# Redesigning an antibody against a bacterial histidine kinase

The starting design is an antibody Fv that sits across a helical surface and an adjoining loop of a histidine kinase from Gammaproteobacteria. All structures and binding outcomes here are computed predictions, not measurements.

Target sequence: MNQPLPQRPENTDGPAVVDSPLTDAECQARKAEFLAMLSHELRTPLSVIKLYVEAIQDGMYDNQDLAFARLDAKFQEFEHLMDELLQRGKE

Starting design: VH: EVQLVESGGGLVQPGGSLRLSCAASGFTSSIVRVHWVRQAPGKGLEWVAYIRTSGSKTDYADSVKGRFTISADTSKNTAYLQMNSLRAEDTAVYYCSRISTSDEDIFALAYWGQGTLVTVSS VL: DIQMTQSPSSLSASVGDRVTITCRASQAISDFLAWYQQKPGKAPKLLIYAADTLQSGVPSRFSGSGSGTDFTLTISSLQPEDFATYYCQSYLSSYTFGQGTKVEIK

The predicted pose of the binder on its target:
């Protein structure tokens, strides 16, 4: 049983307060903050993808190859942003 | 030459109804997306509603939700705005507008009619 | 909904002046920002779309810039036919217009 007991029957001194593990409440607050940031940052590129999907559905383009190339480019931009945001979450 | 022509404006009492039409001509494709934009006397532009004719998807400004209904008849290349429960603040020139249906990625409002005046007054 | 704030609300200028109008979105809209010109008694006319792209037939003295939330319309050398009211508009998921900027002759 190498579980949580070795750490602290007695309080610990010095910088341990600074280095203390996050409480459950602090962990949930950080998770909520990250999810809110992720939602905000991803909303714009998702709206752009939706706009292009709608344009193709509506027959706006004469050139179908161009239409799908633009949509693919917008998906690639979304994937790149998602990777950047997930990298920020790892810090 | 492409044209959008609004009609159906006029004088109506508060609580009344009007139906506006937006007839399109000279376009090489059928209606795909139509917007209504209004302008109260001496005021700025206010977006009102749009319809995507593919799938009959619509959206409305909060100020008109539940009172106005946008629709389209693609066989007549015409869009409509049914306005119910009209209020004094609905007094405006109503423009219909369309995006371009070209490969240039113009999602902004490229084509405009001349507008039709709606006056809501006792 | 997105709020669009234009500045200034009005300005006076002389023919030949450089004119700058700004538009701020309350949320990021990428480059999905349009500029319109409207003269009294007329429908609006599209000048700029995608923040910086001139609509066909629009004189090159008009230019747009910006991305995200802060956008600018510039007229490099004002002409007599440019005295009008100018509107910005977001057109990604929301279609909100700015309140307008009236450009008047000095």
């Amino acid at each position: 049983m190498n579980q949580p007991l070795p750490q602290r029957p007695e309080n610990t001194d010095g910088p341990a307060v600074v280095d203390s593990p996050l409480t459950d409440a602090e962990c949930q607050a950080r998770k909520a903050e990250f999810l809110a940031m992720l939602s905000h940052e991803l909303r714009t590129p998702l709206s752009v993808i939706k706009l292009y999907v709608e344009a193709i559905q509506d027959g706006m383009y004469d050139n179908q190859d161009l239409a799908f190339a633009r949509l693919d480019a917008k998906f690639q931009e979304f994937e790149h942003l998602m990777d950047e945001l997930l990298q920020r979450g790892k810090e | 030459e492409v044209q959008l022509v609004e009609s159906g404006g006029g004088l109506v009492q508060p609580g009344g109804s009007l139906r506006l039409s937006c007839a399109a001509s000279g376009f090489t494709s059928s209606i795909v997306r139509v917007h209504w934009v209004r302008q109260a006397p001496g005021k700025g532009l206010e977006w009102v509603a749009y319809i995507r004719t593919s799938g009959s998807k619509t959206d409305y400004a909060d100020s008109v939700k539940g009172r106005f209904t946008i629709s389209a008849d693609t066989s007549k290349n015409t869009a409509y705005l049914q306005m119910n429960s009209l209020r004094a603040e609905d007094t405006a020139v109503y423009y219909c507008s369309r995006i371009s249906t070209s490969d240039e990625d113009i999602f902004a409002l490229a084509y405009w009619g001349q507008g039709t005046l709606v006056t809501v007054s006792s | 909904d997105i709020q669009m704030t234009q500045s200034p609300s009005s300005l006076s200028a002389s023919v030949g002046d450089r004119v700058t109008i700004t538009c701020r979105a309350s949320q990021a809209i990428s480059d999905f920002l349009a500029w319109y010109q409207q003269k009294p008694g007329k429908a609006p006319k599209l000048l700029i779309y995608a923040a910086d792209t001139l609509q066909s037939g629009v004189p090159s003295r008009f230019s747009g810039s910006g991305s995200g939330t802060d956008f600018t319309l510039t007229i490099s050398s004002l002409q007599p036919e440019d005295f009008a009211t100018y509107y910005c508009q977001s057109y990604l998921s929301s279609y909100t217009f700015g309140q307008g900027t009236k450009v008047e002759i000095k």

Antibody residues carry H: for the heavy chain or L: for the light chain, and target residues have no prefix. Numbering is sequential along each chain.

The light chain meets one helix at Thr44, Ser47, Val48 and Leu51. Farther along, CDR-H1 and CDR-H2 face the acidic Glu54 and Asp58. CDR-H3 covers Leu51, Tyr52 and Ala55, follows the loop from Met60 to Asn63, and reaches Arg70. This is our first working design.

1. H:Thr101 rests on Met60, H:Asp105 bonds to Tyr52, Tyr61 and Arg70, and L:Leu92 lies against Ser47 and Val48. Does H:T101L/H:D105Y/L:L92W hurt binding? Yes, predicted binding suffers badly, and the variant is dropped. It cannot be placed reliably on the target. Added bulk and the lost charge are plausible causes, but no single change can be blamed.

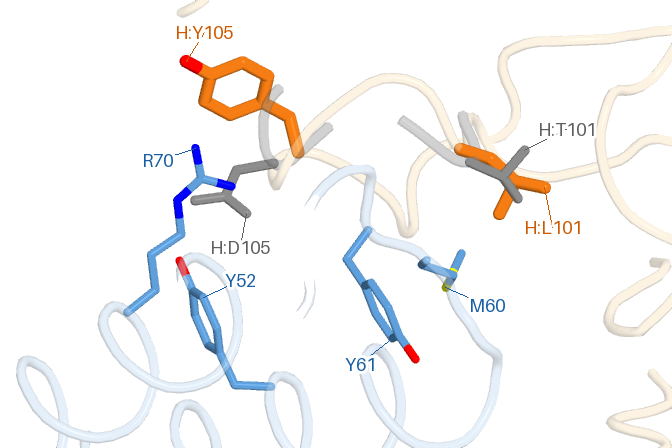
H:D105Y/H:T101L near Tyr52, Met60, Tyr61 and Arg70, with old side chains gray, new ones orange and target residues blue. Only one of the repeated predictions is pictured each time, with dashes for its possible hydrogen bonds; some don't hold up in repeat predictions, and the text doesn't count them.

2. In CDR-H3, H:Ile99 grazes Met60, while H:Asp103 touches Tyr61, Leu66 and Arg70 and hydrogen-bonds to the backbone of Asp62 and Asn63. How does H:I99L/H:D103Y change binding? It erodes predicted binding and is set aside. Leucine settles against Met60, but tyrosine contacts only Asp62, suggesting that the ring fits this loop less well than a short aspartate.

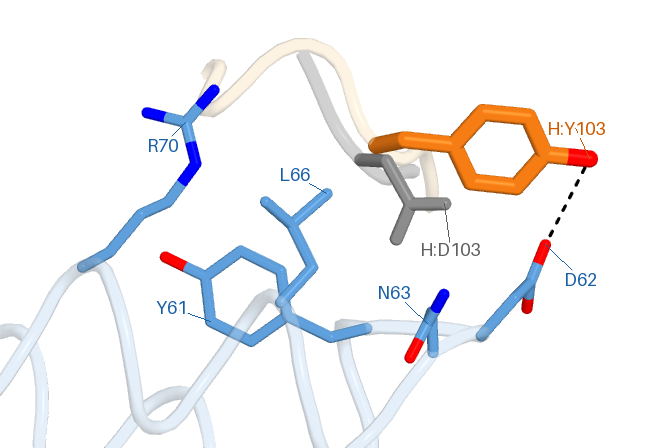
H:D103Y beside Tyr61, Asp62, Asn63, Leu66 and Arg70.

3. In CDR-L1, the backbone of L:Ala28 hydrogen-bonds to Thr44, which L:Ile29 just brushes. Is L:A28I/L:I29V better, worse or a tie? A predicted tie, so the working design stays. Isoleucine only skims Thr44 and valine makes no lasting contact, so that hydrogen bond may contribute little.

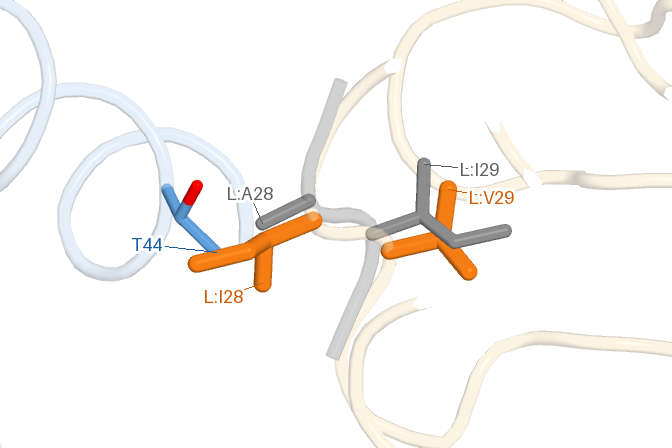
L:A28I/L:I29V beside Thr44.

4. H:Arg33 in CDR-H1 forms a salt bridge with Glu54, and H:Thr101 touches Met60. If we introduce H:R33W/H:T101V, does binding go down? No, it is predicted to go up, and this becomes the working design. Tryptophan spreads over Leu51, Glu54, Ala55 and Met60 and hydrogen-bonds to Asp58, while valine meets Met60 and Tyr61. Elsewhere, L:Ser93 gains a hydrogen bond to Ser47, and H:Asp103 releases Asp62 and Asn63. Burying more nonpolar surface probably outweighs the lost polar contacts, though either change could contribute.

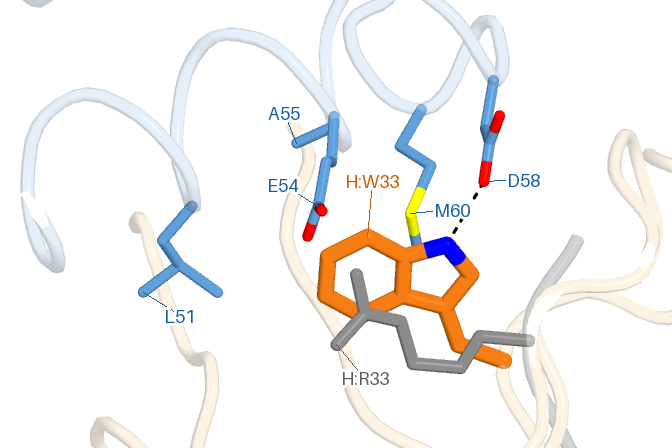
H:R33W with Leu51, Glu54, Ala55, Asp58 and Met60.

5. H:Trp33 now covers the patch from Leu51 to Met60, and H:Ile99 also leans on Met60. Does H:W33L/H:I99M hurt binding? Yes, modelled binding weakens, and we keep neither change. Both new side chains reach only Met60, and H:Ser54 loses a hydrogen bond to Asp58, although H:Asp103 regains its loop contacts. Leucine likely offers too little surface, and it lacks tryptophan's ring NH.

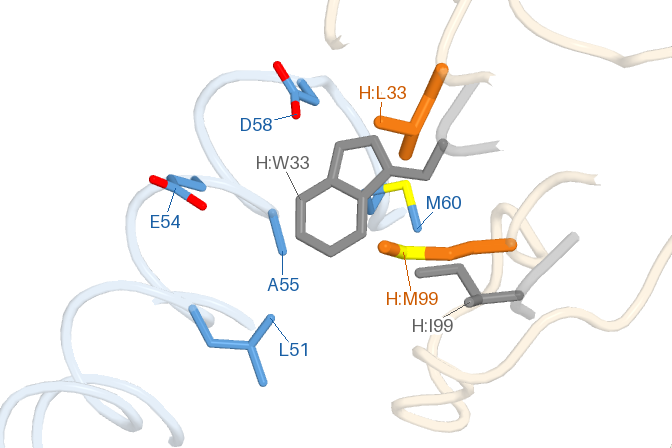
H:W33L/H:I99M with Leu51, Glu54, Ala55, Asp58 and Met60.

6. H:Ile99 and H:Val101 share Met60, with the valine also against Tyr61. What does H:I99G/H:V101F do to binding? It sharply erodes predicted binding and is discarded. Glycine leaves the target, and phenylalanine keeps Met60 but misses Tyr61. The ring may be too large here, or glycine may loosen CDR-H3.

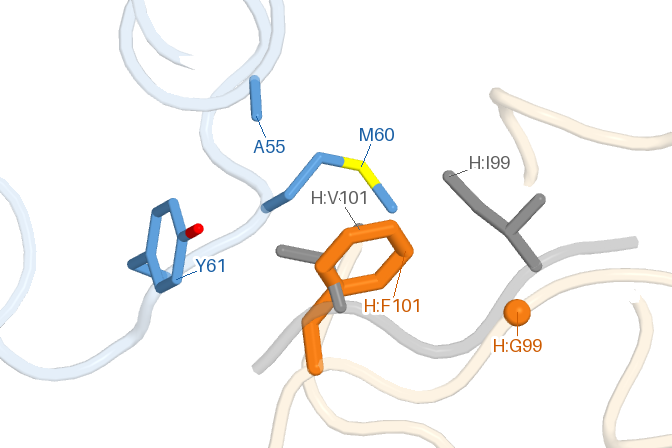
H:V101F/H:I99G near Ala55, Met60 and Tyr61.

7. H:Trp33 spans its patch, H:Asp103 touches Leu66 and Arg70, and L:Ser30 skims Thr44. Would you call H:W33I/H:D103S/L:S30Y better, worse or a tie? Far worse in the prediction, so it is dropped. Isoleucine merely grazes Asp58, and serine keeps only the backbone bond to Arg70. Tyrosine gains Thr44, Pro45 and Val48, but apparently cannot offset the heavy chain's losses.

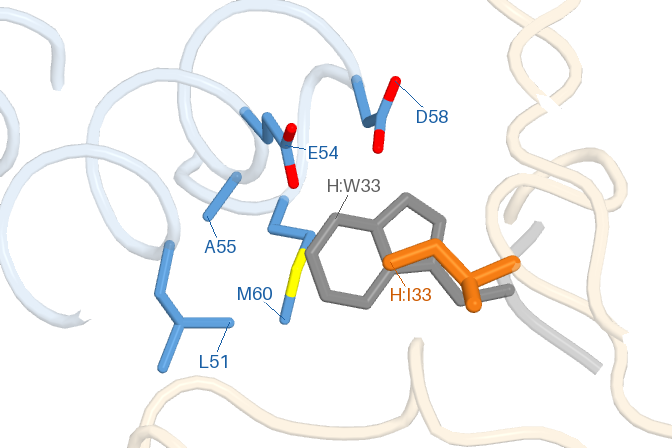
H:W33I with Leu51, Glu54, Ala55, Asp58 and Met60.

8. H:Val32 sits against Met60, and H:Glu104 scarcely reaches Arg70. If we introduce H:V32S/H:E104D, does binding drop? No, it is expected to hold about steady, and the working design stays. Serine hydrogen-bonds to Asp58, while aspartate remains at the fringe of Arg70. Trading a nonpolar contact for a polar one seems roughly even here.

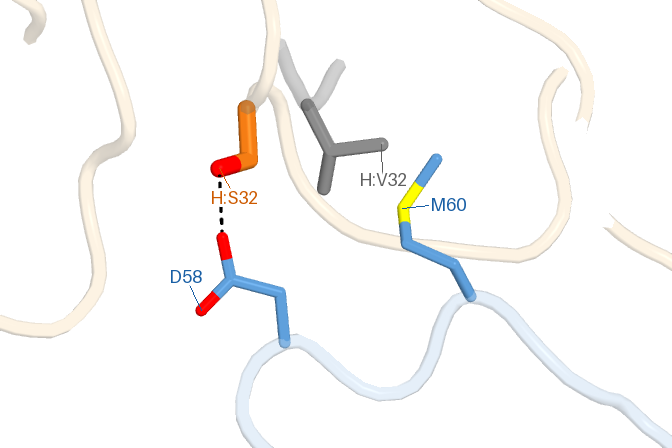
H:V32S near Asp58 and Met60.

9. H:Ile99 contacts Met60, and L:Leu92 in CDR-L3 covers Ser47 and Val48. Does H:I99Q/L:L92F hurt binding? Yes, computed binding falls steeply, and neither change is kept. Glutamine only brushes Met60. Phenylalanine adds Thr44, but L:Ser93 loses its bond to Ser47, and H:Asp105 sits less snugly on Tyr61. The larger ring may shift how the antibody is seated.

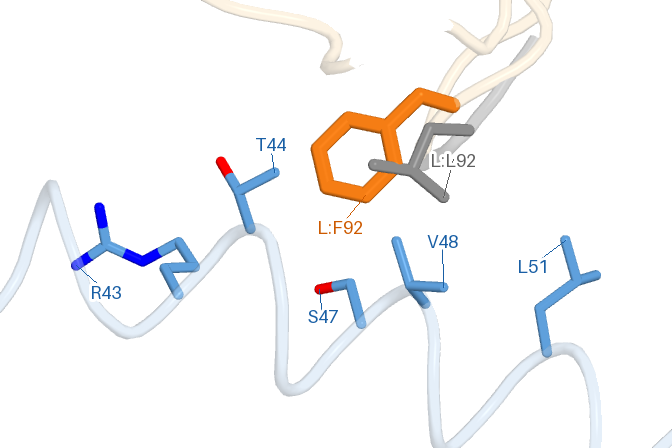
L:L92F among Arg43, Thr44, Ser47, Val48 and Leu51.

10. H:Val32 touches Met60, H:Ser54 bonds to Asp58, and H:Asp105 links Tyr52, Tyr61 and Arg70. How does H:V32S/H:S54N/H:D105G change binding? It lowers predicted binding and is set aside. Serine grazes Asp58 and asparagine preserves the bond to it, but glycine retains only a faint touch on Tyr61. Since H:V32S was tolerated in variant 8, losing aspartate's hydrogen bonds and salt bridge is the likeliest cause.

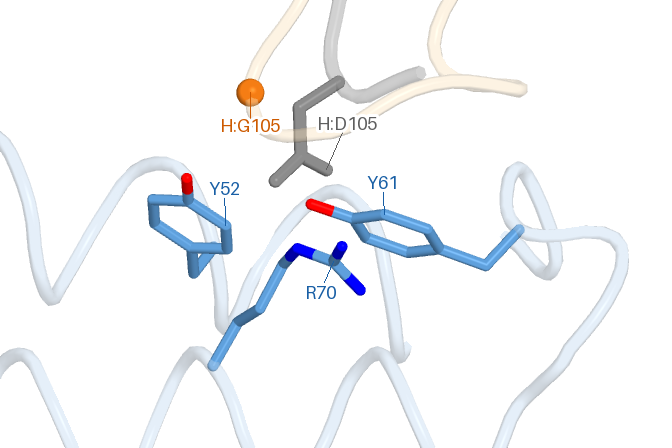
H:D105G with Tyr52, Tyr61 and Arg70.

11. H:Ser102 bonds backbone to backbone with Met60 and also hydrogen-bonds to Asp62, while L:Leu92 lies on Ser47 and Val48. Is H:S102R/L:L92N better, worse or a tie? Worse, as modelled, so we move on without it. Arginine forms a salt bridge with Asp62 but gives up the backbone bond, and asparagine hardly reaches the helix. Either loss could outweigh the new charge pair.

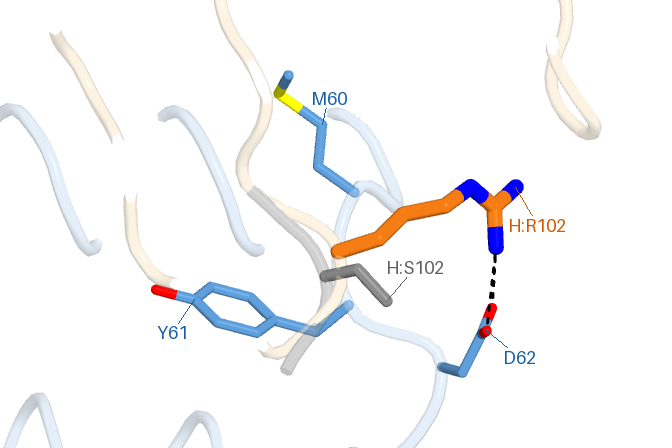
H:S102R beside Met60, Tyr61 and Asp62.

12. In CDR-H3, H:Glu104 skims Arg70, and H:Phe107 nestles against Leu51, Tyr52 and Ala55. If we try H:E104G/H:F107Y, does binding go down? Yes, it is predicted to drop, and the variant is discarded. Glycine's backbone bonds to Tyr61, but the new tyrosine has no stable contact. Its hydroxyl may be costly to bury in this largely nonpolar spot.

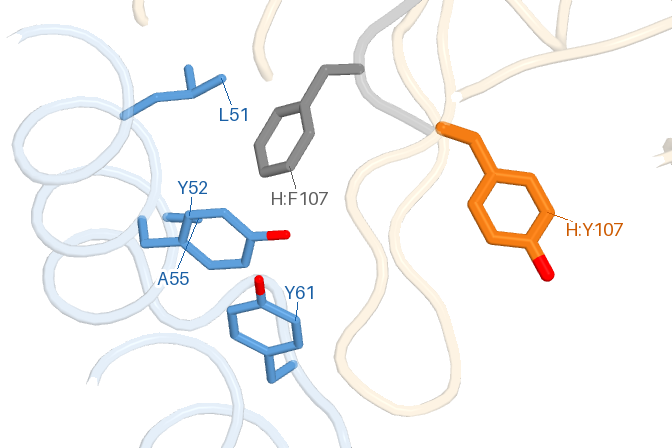
H:F107Y near Leu51, Tyr52, Ala55 and Tyr61.

13. H:Val34 makes no lasting target contact, H:Ile99 leans on Met60, and H:Ser102 bonds to Met60 and Asp62. Does H:V34M/H:I99Q/H:S102G hurt binding? No, predicted binding is essentially unchanged, and the working design stands. Methionine stays off the target, glutamine brushes Met60, glycine keeps the backbone bond, and H:Asp103 regains its loop contacts. The serine side chain thus looks dispensable, and tolerance of H:I99Q here points toward L:L92F as the trouble in variant 9.

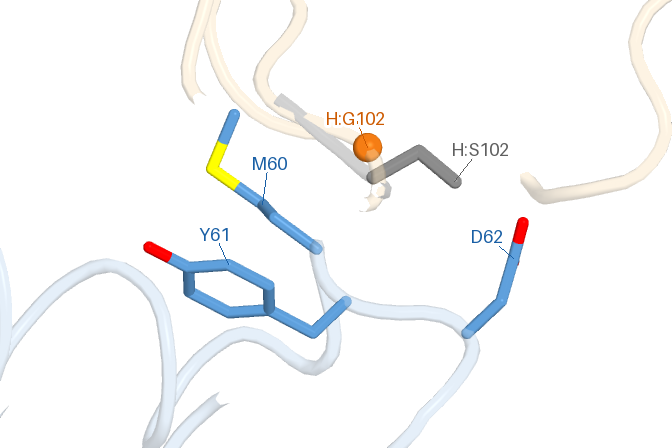
H:S102G beside Met60, Tyr61 and Asp62.

14. Neither H:Ile31 in CDR-H1 nor H:Ser100 in CDR-H3 consistently touches the target. What does H:I31T/H:S100E do to binding? It boosts predicted binding, and both changes join the working design. Threonine rests on Asp58, while H:Asp103 recovers its bonds to the backbone of Asp62 and Asn63, and H:Ile99 eases off Met60. Glutamate makes no steady contact, so any effect is probably indirect, perhaps through loop shape.

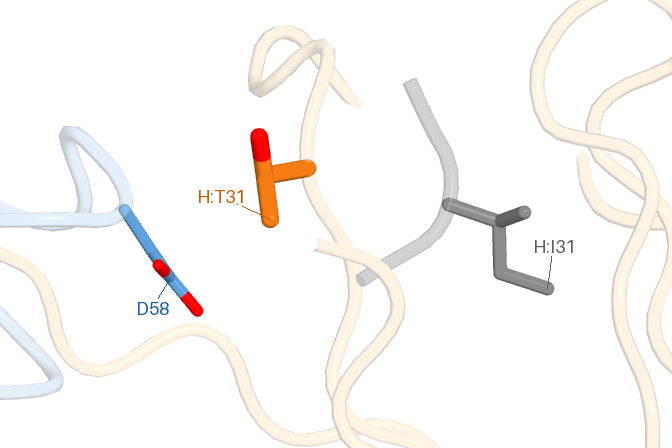
H:I31T beside Asp58, with the old binder laid onto the new pose.

15. H:Arg52 in CDR-H2 forms salt bridges with Glu54 and Asp58 and bonds to Gln57, while H:Phe107 covers Leu51, Tyr52 and Ala55. Is H:R52K/H:F107L better, worse or a tie? Far worse by prediction, so both original residues stay. Lysine pairs only with Glu54, and leucine loses hold of the target. These conservative-looking changes probably sacrifice useful shape: arginine's forked head and phenylalanine's broad ring.

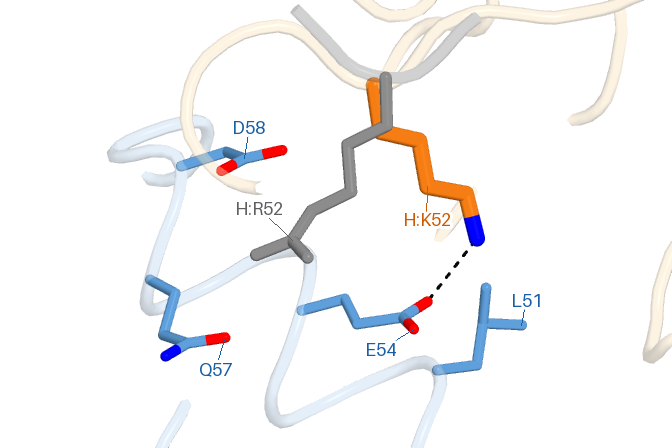
H:R52K with Leu51, Glu54, Gln57 and Asp58.

16. H:Ser54 hydrogen-bonds to Asp58, while in CDR-L3, L:Tyr91 has no stable contact and L:Ser93 now just grazes Ser47. If we introduce H:S54A/L:Y91V/L:S93L, does binding fall? No, modelled binding rises, and this becomes the working design. Alanine stays against Asp58, valine brushes Leu51, and leucine lies along Arg43 and Ser47. L:Gln27 also gains a hydrogen bond to Arg43. The wider light-chain footprint may explain the gain, though the changes are not tested separately.

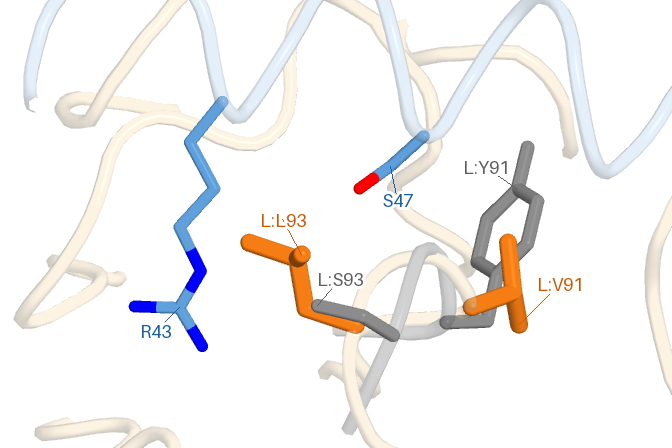
L:S93L/L:Y91V near Arg43 and Ser47.

17. H:Glu104 lightly touches Arg70, and L:Ser30 skims Thr44 and Val48. Does H:E104I/L:S30N hurt binding? Yes, predicted binding weakens, and neither change is kept. Both positions retain their faint contacts, and H:Ile99 returns to Met60, so the contacts do not explain the loss.

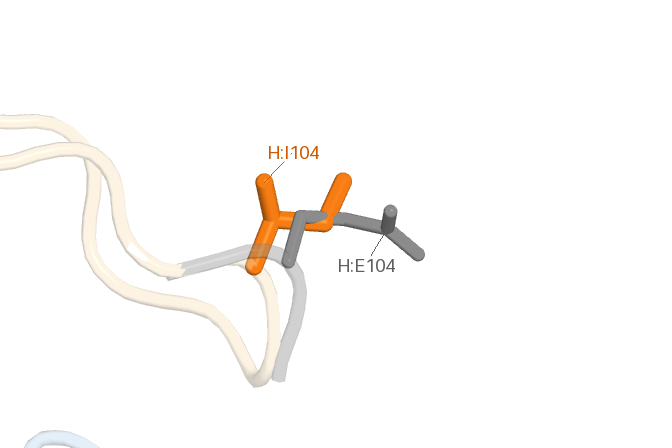
H:E104I, with no target residue close enough to draw.

The best design is variant 16, which carries H:I31T/H:R33W/H:S54A/H:S100E/H:T101V and L:Y91V/L:S93L. It is predicted to bind far better than the start, with a confidently modelled interface.

Final design: VH: EVQLVESGGGLVQPGGSLRLSCAASGFTSSTVWVHWVRQAPGKGLEWVAYIRTAGSKTDYADSVKGRFTISADTSKNTAYLQMNSLRAEDTAVYYCSRIEVSDEDIFALAYWGQGTLVTVSS VL: DIQMTQSPSSLSASVGDRVTITCRASQAISDFLAWYQQKPGKAPKLLIYAADTLQSGVPSRFSGSGSGTDFTLTISSLQPEDFATYYCQSVLLSYTFGQGTKVEIK

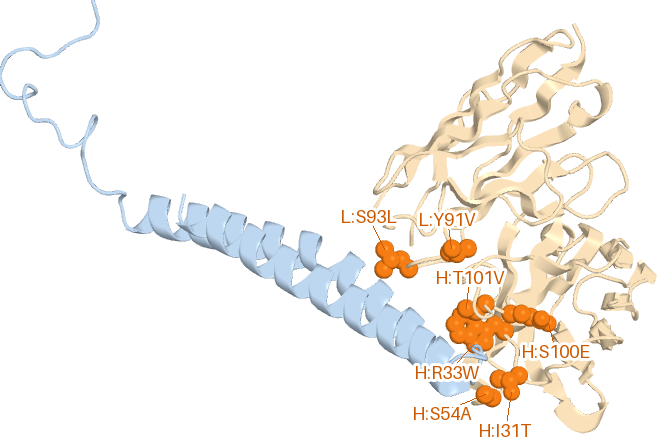
The final complex, with the target pale blue, the binder pale orange and side chains that differ from the start as orange spheres.

What does this target want from a binder? The predictions favor aromatic cover over Leu51, Tyr52, Ala55 and Met60, supplied by H:Trp33 and H:Phe107, with compact H:Val101 alongside. Around that core they favor specific polar partners: H:Arg52 for Glu54 and Asp58, H:Asp105 for Tyr52, Tyr61 and Arg70, and H:Asp103 and the backbone of H:Ser102 for the target's loop. On the light chain, they favor medium-sized nonpolar side chains, L:Leu92 and L:Leu93, around Ser47.

Because the changes come in groups, the warnings are inferences. The predictions disfavor shrinking H:Trp33, replacing H:Phe107 or H:Arg52 even with close relatives, removing the carboxylate of H:Asp105, and putting aromatic rings in place of H:Val101, H:Asp103 or L:Leu92. A new contact at the edge seems a poor trade for disturbing these central ones.